Interviewer: The target is a thioredoxin-like fold domain-containing protein from Halobacteriales: MKSVSAATFGLGVVGTANATPSVGGVPVPDDTDDLTYATMGTDADNQTATVFGNFKCPYTQNFVNNNLKDVIDEYVTTGQLNVEFRALAYQPPGTTSHGSSTYYISSSDPRISEVALSAWNERPAEYWDFFEMMFQELVSGTVTYGEMRNHLESAGVGDRSEIIGDAKGGDYDSAVERTADVAGTVDVSFTPTFELDGDTTAPHHDTDSLLDWIDSRLTGSSSSDTSSSSTKERTITIDGTGTERWSEYELTVDGTIDKSTAMDASKDWSDKLSGTTVNGKVGPWRDSYTITGEITHFSIDDGAVVYRDGERVEPHRLG

The starting minibinder is: MSADELFREVLRRFGLDPDDYSFDFDDDDLDFTVPPNVSESEDTIRRFFEAFRLFKQLLARRR

Co-folded model of the target and the binder:
Amino acid sequence: MKSVSAATFGLGVVGTANATPSVGGVPVPDDTDDLTYATMGTDADNQTATVFGNFKCPYTQNFVNNNLKDVIDEYVTTGQLNVEFRALAYQPPGTTSHGSSTYYISSSDPRISEVALSAWNERPAEYWDFFEMMFQELVSGTVTYGEMRNHLESAGVGDRSEIIGDAKGGDYDSAVERTADVAGTVDVSFTPTFELDGDTTAPHHDTDSLLDWIDSRLTGSSSSDTSSSSTKERTITIDGTGTERWSEYELTVDGTIDKSTAMDASKDWSDKLSGTTVNGKVGPWRDSYTITGEITHFSIDDGAVVYRDGERVEPHRLG
Amino acid sequence: MSADELFREVLRRFGLDPDDYSFDFDDDDLDFTVPPNVSESEDTIRRFFEAFRLFKQLLARRR
């Protein structure tokens, strides 16, 4: 079966219901002893993304029931990526400017998160069945340990007395609290948030965008962070719509230049782009560029108005 | 005003339509739901959680 993947196309292999990608059926690494937080994946050493979520959050629910399944199918079952789930029970540092509340959504959040971590650590092979069930219908109101025990039982998780006892005993209090601190280091302020290689995105908006976003980061986790040190993008727009004059311009950068449609700029390719220099002419329309690096030369005829990142600037201040 | 009315006003302050959301209070614990529409913009969700945090602050002050 595994050694004849080409033959499986015609066999309808036996992609049995047990092989159907779902949240409950995800692979769990063989060695989970050092995985404090719930992790799906084929190997503990795979690159790992983190989902910051919450068990009462309807947006997290939408992600789990939809977009996450595509991530699992594309990356997790194929051994390309692990996914770690961390439930926010407390507000991350930097998000508490509005008051004294420390809980993320509910006063029950620490209890829910502590029981979930206890279940992962005691029964990792059964954890994801519990996780899937918890997001089929969100818990509501004040959640008791008795209710959590019932949820564990409904999901088929064993050792429930030990799981609940360890959670009550405070075994996971620090792990639950640390999640808020970690979320703060990557500026998480809402759930769900998908983090990979130090970058974050809102993962429940558009699945194709999420998969593309993940793809671009799969090989970058082990490399130096050179892209982060030199890739600040800015948009330069030359706007001639307020004039009947033609304005010629020249823009040179030490990084990259690419054509942009920012501010409804024309897509017509009448400008001459050579390496890192563009020689352009604008009439009663807009030309726009996405650049990296520093502007090393800019000149423009009178008439057009120049914007940087949507804010008007005097041309002499660009270069 | 009731806790419900307060949260609806806070949502409006953040440019959100309160009729897009359902929420329930039970002894100072809050549950909420969102429309069954699967996707909302990142900006909308960020504003919702900012509004929610302000609401919790205001609710705590009324006690």

Where do they meet?

Designer: Mostly along target loops. The binder's second strand and second helix cover a hydrophobic patch of target P58, Y59, Y104, I105 and F190, bordered by polar groups such as target K56, S106, S107, H204 and H205. All structures and outcomes here are computed, not measured. Each candidate is compared with the reference, the best design so far.

Interviewer: What does E40→R + E50→V do to the binder?

Designer: The modelled interface deteriorates. Arginine trades the glutamate's hydrogen bond to target Y59 for one to target N62, while its backbone bonds to target H204. Position 50 stays peripheral.

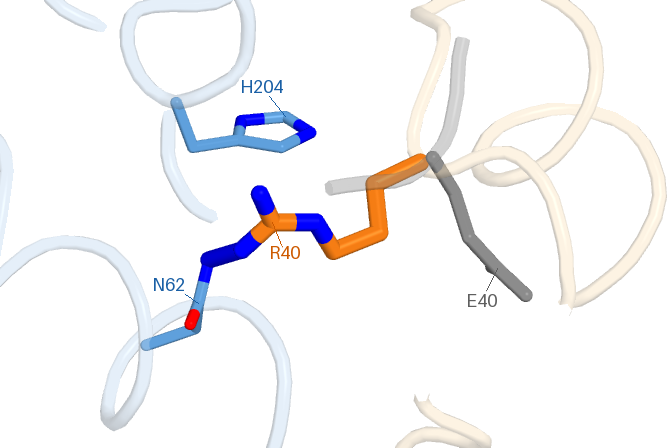
E40→R near target N62 and H204, with the old side chain gray, the new one orange and target residues blue. Only one of the repeated predictions is pictured each time, with dashes for its possible hydrogen bonds; a bond that most other predictions lack is treated as absent in the text.

Interviewer: And I45→F + F49→L?

Designer: A much weaker binder is expected. Both original residues lie against target Y59 and F190. Enlarging one while shrinking the other may spoil that fit, but the candidate cannot be placed reliably.

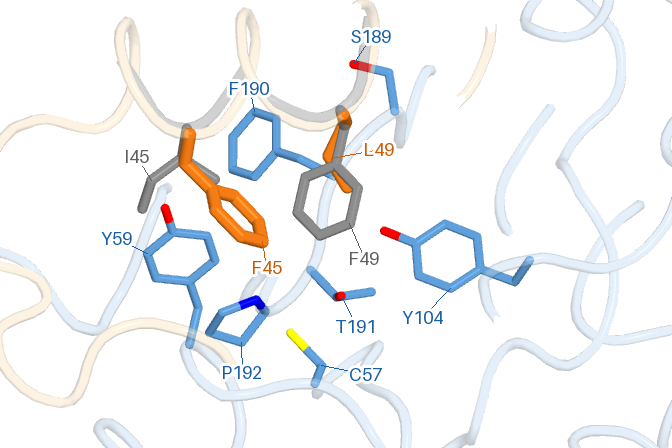
I45→F + F49→L overlaid on the reference pose, near target Y59, Y104 and F190.

Interviewer: What about F32→I + K56→M?

Designer: It is predicted to bind more weakly. Isoleucine keeps contact with target I105 but loses target P58. Methionine cannot reproduce the binder lysine's hydrogen bonds to target S101 and the backbone of target Y103 and I105. Either loss could matter.

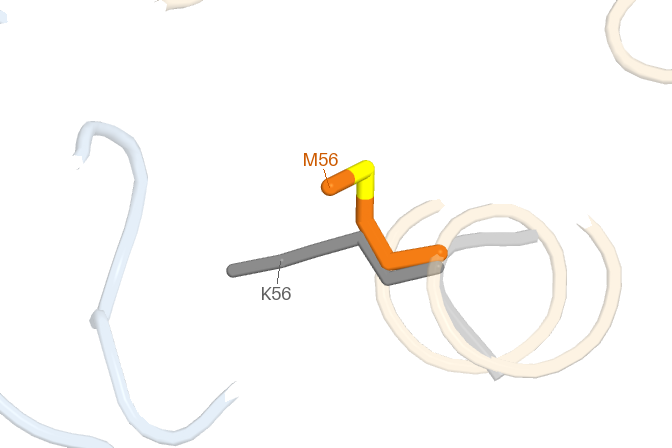
The binder's K56→M, with no target residue close enough to draw.

Interviewer: How does F49→L + L54→I fare?

Designer: The modelled interface deteriorates sharply, leaving no trustworthy pose. Originally, binder F49 meets target Y59, Y104, I105 and F190, and binder L54 meets target H98. Both candidates with F49→L suffer, suggesting the ring matters, though neither isolates it.

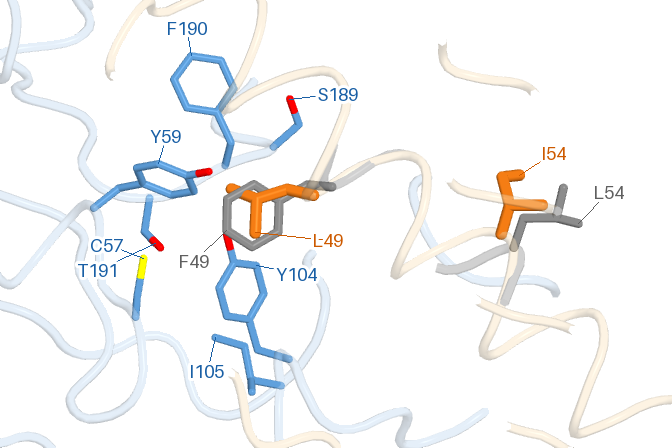
F49→L + L54→I, with target Y59, Y104, I105 and F190.

Interviewer: What happens with E40→L + K56→L?

Designer: Predicted binding is far weaker, and the binder's placement is uncertain. Leucine side chains cannot supply the original hydrogen bonds to target Y59 and S101, which is a plausible cause.

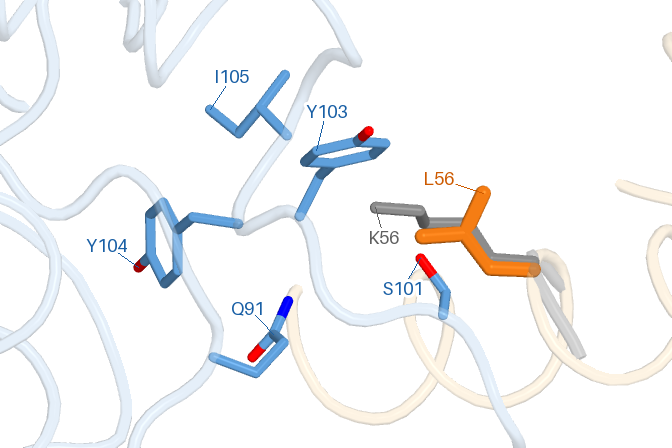
The binder's K56→L overlaid on the reference pose, near target S101, Y103 and I105.

Interviewer: And F52→V + L54→F?

Designer: This is expected to be a weaker binder. The pose shifts, and valine only grazes target Y104, whereas the old ring rests on target I105. Position 54 loses its contact with target H98.

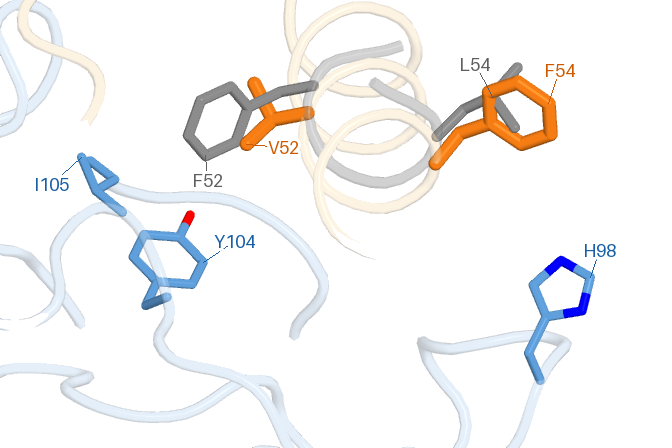
F52→V + L54→F, with target H98, Y104 and I105.

Interviewer: What comes of F32→V + F48→L?

Designer: A large deterioration in the modelled interface, with no dependable pose to inspect. Binder F32 normally covers target P58 and I105, while binder F48 only brushes target Y59. Smaller side chains may leave gaps there or within the binder.

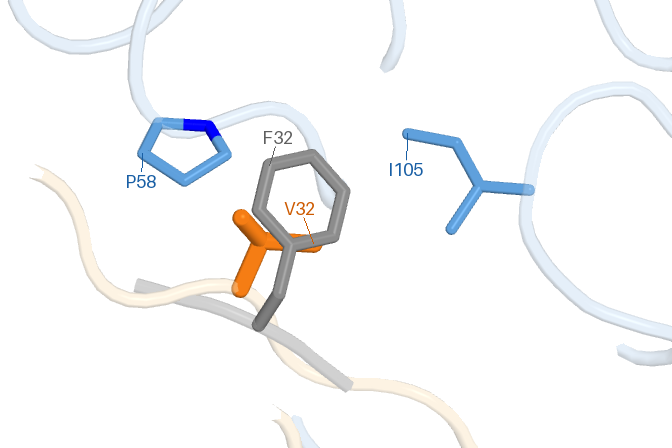
F32→V overlaid on the reference pose, beside target P58 and I105.

Interviewer: What about E40→H + T44→A?

Designer: The modelled interface improves, and this becomes the reference. Histidine preserves the glutamate's hydrogen bond and packing with target Y59, while position 44 has no lasting target contact either way. Alanine may favor the helix, but the contacts do not explain the gain.

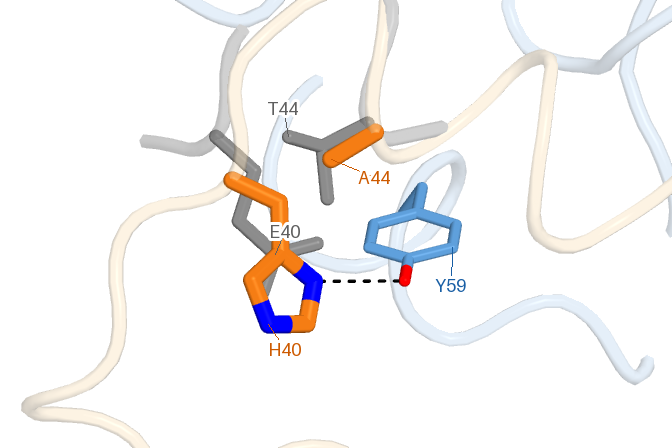
E40→H + T44→A, with target Y59.

Interviewer: And I45→E + K56→Q?

Designer: A stronger binder is expected, so both replacements carry forward. Glutamate gives up target F190 but stays against target Y59 and hydrogen-bonds to target H204 and H205, suggesting this edge suits an acceptor. Glutamine bonds to target S101 and the Y103 backbone instead of the I105 backbone. The pose also shifts, and binder R13 gains a salt bridge to target D287, so credit cannot be assigned.

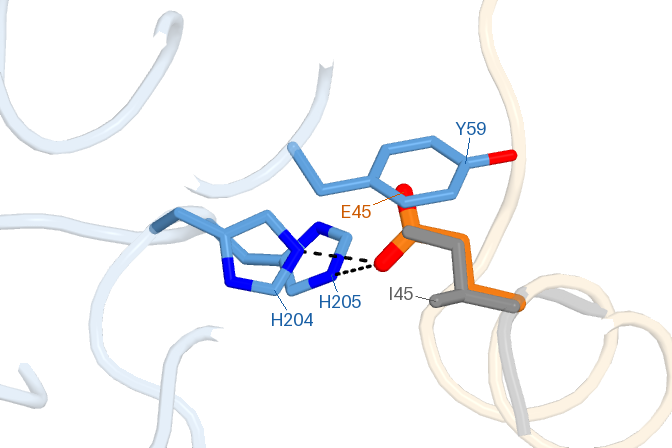
I45→E beside target Y59, H204 and H205.

Interviewer: How does D29→Y + R53→L compare?

Designer: The modelled interface is much poorer. Tyrosine lies against target G141 and T142, abandoning the aspartate's hydrogen bonds to target S106 and S107. Leucine still meets target Q91 and T96 but loses the arginine's bond to the target Y104 backbone. Packing seems a poor substitute for these bonds.

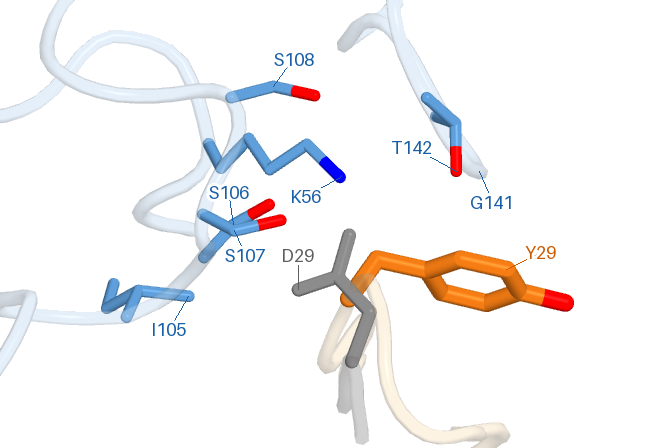
D29→Y among target S106, S107, G141 and T142.

Interviewer: What does Y21→F + D31→S do?

Designer: It greatly weakens predicted binding. Position 21 skims target Y59 before and after. Serine retains contacts with target S140 and G141, but the salt bridge to target K56 becomes a hydrogen bond, which suggests the negative charge matters.

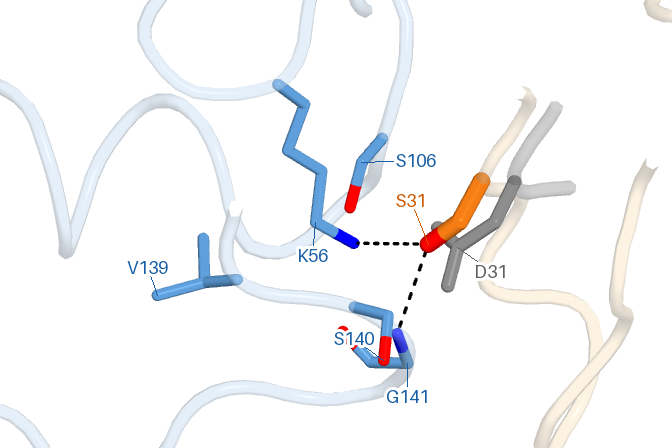
D31→S beside target K56, S140 and G141.

Interviewer: And D29→V + F32→S?

Designer: The modelled interface deteriorates heavily. Neither new residue holds a stable target contact. Valine cannot hydrogen-bond to target S106 and S107, and serine lacks the nonpolar surface to cover target P58 and I105.

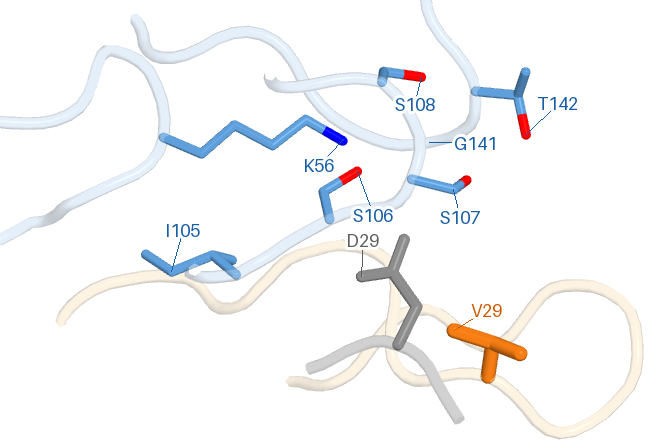
D29→V near target S106, S107 and T142.

Interviewer: What about R13→Y + E45→R?

Designer: This is expected to be a far weaker binder, and its pose is unresolved. Tyrosine removes the charge that pairs with target D268 and D287. Arginine puts a long, positive donor where glutamate bonds to target H204 and H205, probably a poor match.

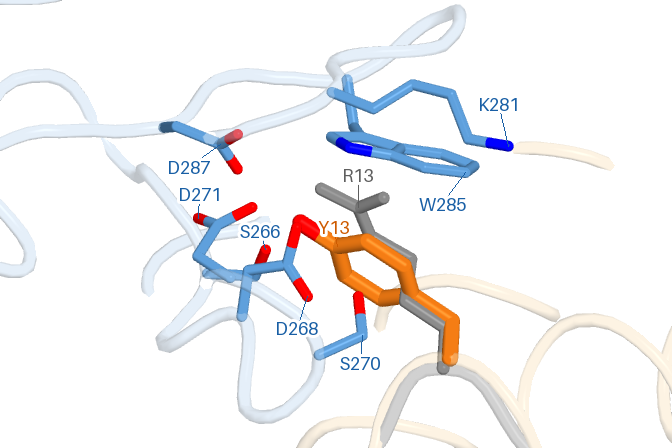
R13→Y overlaid on the reference pose, near target D268, W285 and D287.

Interviewer: How does F32→L + H40→F turn out?

Designer: Predicted binding falls steeply. Leucine reaches target P58 but no longer target I105. Phenylalanine at 40 touches target Y59 without the histidine's hydrogen bond, so each position keeps only part of its role.

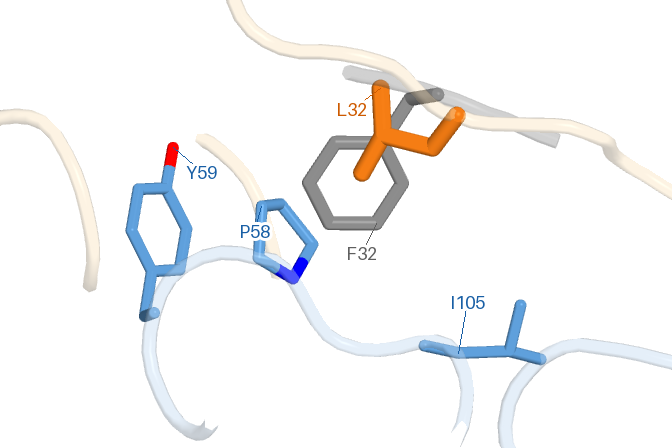
F32→L beside target P58, Y59 and I105.

Interviewer: And R47→P + F52→L?

Designer: The modelled interface improves, making this the reference. Proline loses the arginine's contact with target W269, and leucine only skims target Q91, Y104 and I105, where the ring rests on I105. However, the pose shifts: binder D29 gains hydrogen bonds to target T142 and the S108 backbone, while binder R13 loses its salt bridges. Proline can distort a helix and may help reseat the binder, but neither replacement is isolated.

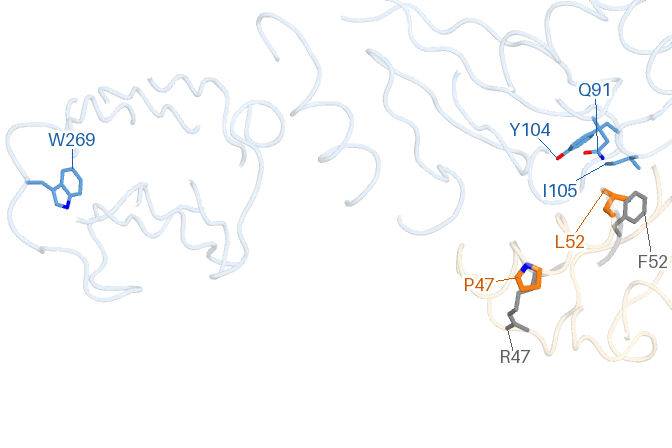
R47→P + F52→L, with target Q91, Y104, I105 and W269.

Interviewer: What happens with D31→S + L52→Y?

Designer: A much weaker binder is expected. In a different pose, tyrosine leaves the leucine's light contacts to meet target K56 and P58, bonding to that lysine's backbone. Serine holds none of the aspartate's contacts, so the salt bridge to target K56 is again missing.

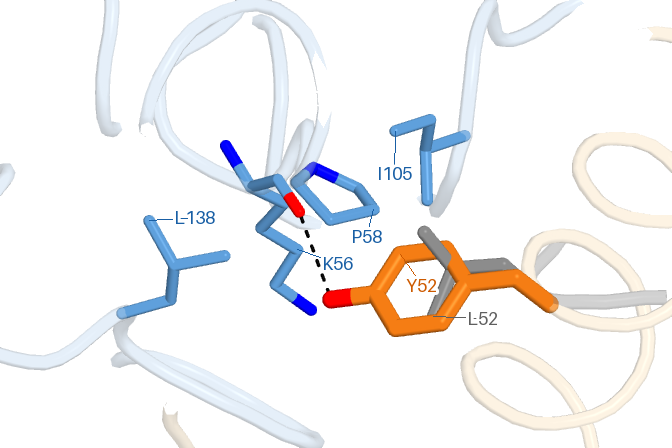
L52→Y near target K56, P58 and I105.

Interviewer: Which design is best overall?

Designer: The one carrying E40→H + T44→A + I45→E + R47→P + F52→L + K56→Q. It is expected to be a far stronger binder than the start, and its interface is confidently predicted. Its sequence is: MSADELFREVLRRFGLDPDDYSFDFDDDDLDFTVPPNVSHSEDAERPFFEALRLFQQLLARRR

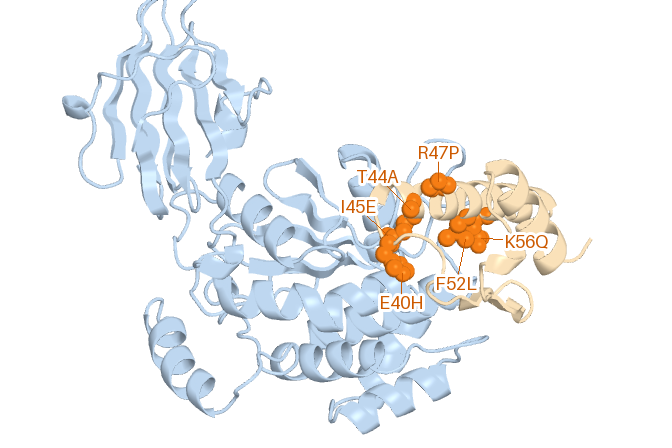
The final complex, with the target pale blue, the binder pale orange and side chains that differ from the start as orange spheres.

Interviewer: What does this target want from a binder?

Designer: The predictions favor an aromatic center with polar edges, though paired replacements make individual roles inferences. In the center, they favor binder F32 against target P58, Y59 and I105, and binder F49 against target Y59, Y104 and F190.

Around it, they favor carboxylates: binder D29 for target S106, S107 and T142, binder D31 for target K56, and binder E45 for target H204 and H205. Histidine at binder position 40 and glutamine at 56 also appear suitable, and position 52 accommodates leucine.

They argue against shrinking the two central rings, removing either aspartate, placing arginine at 40 or 45, or making 40 or 56 nonpolar.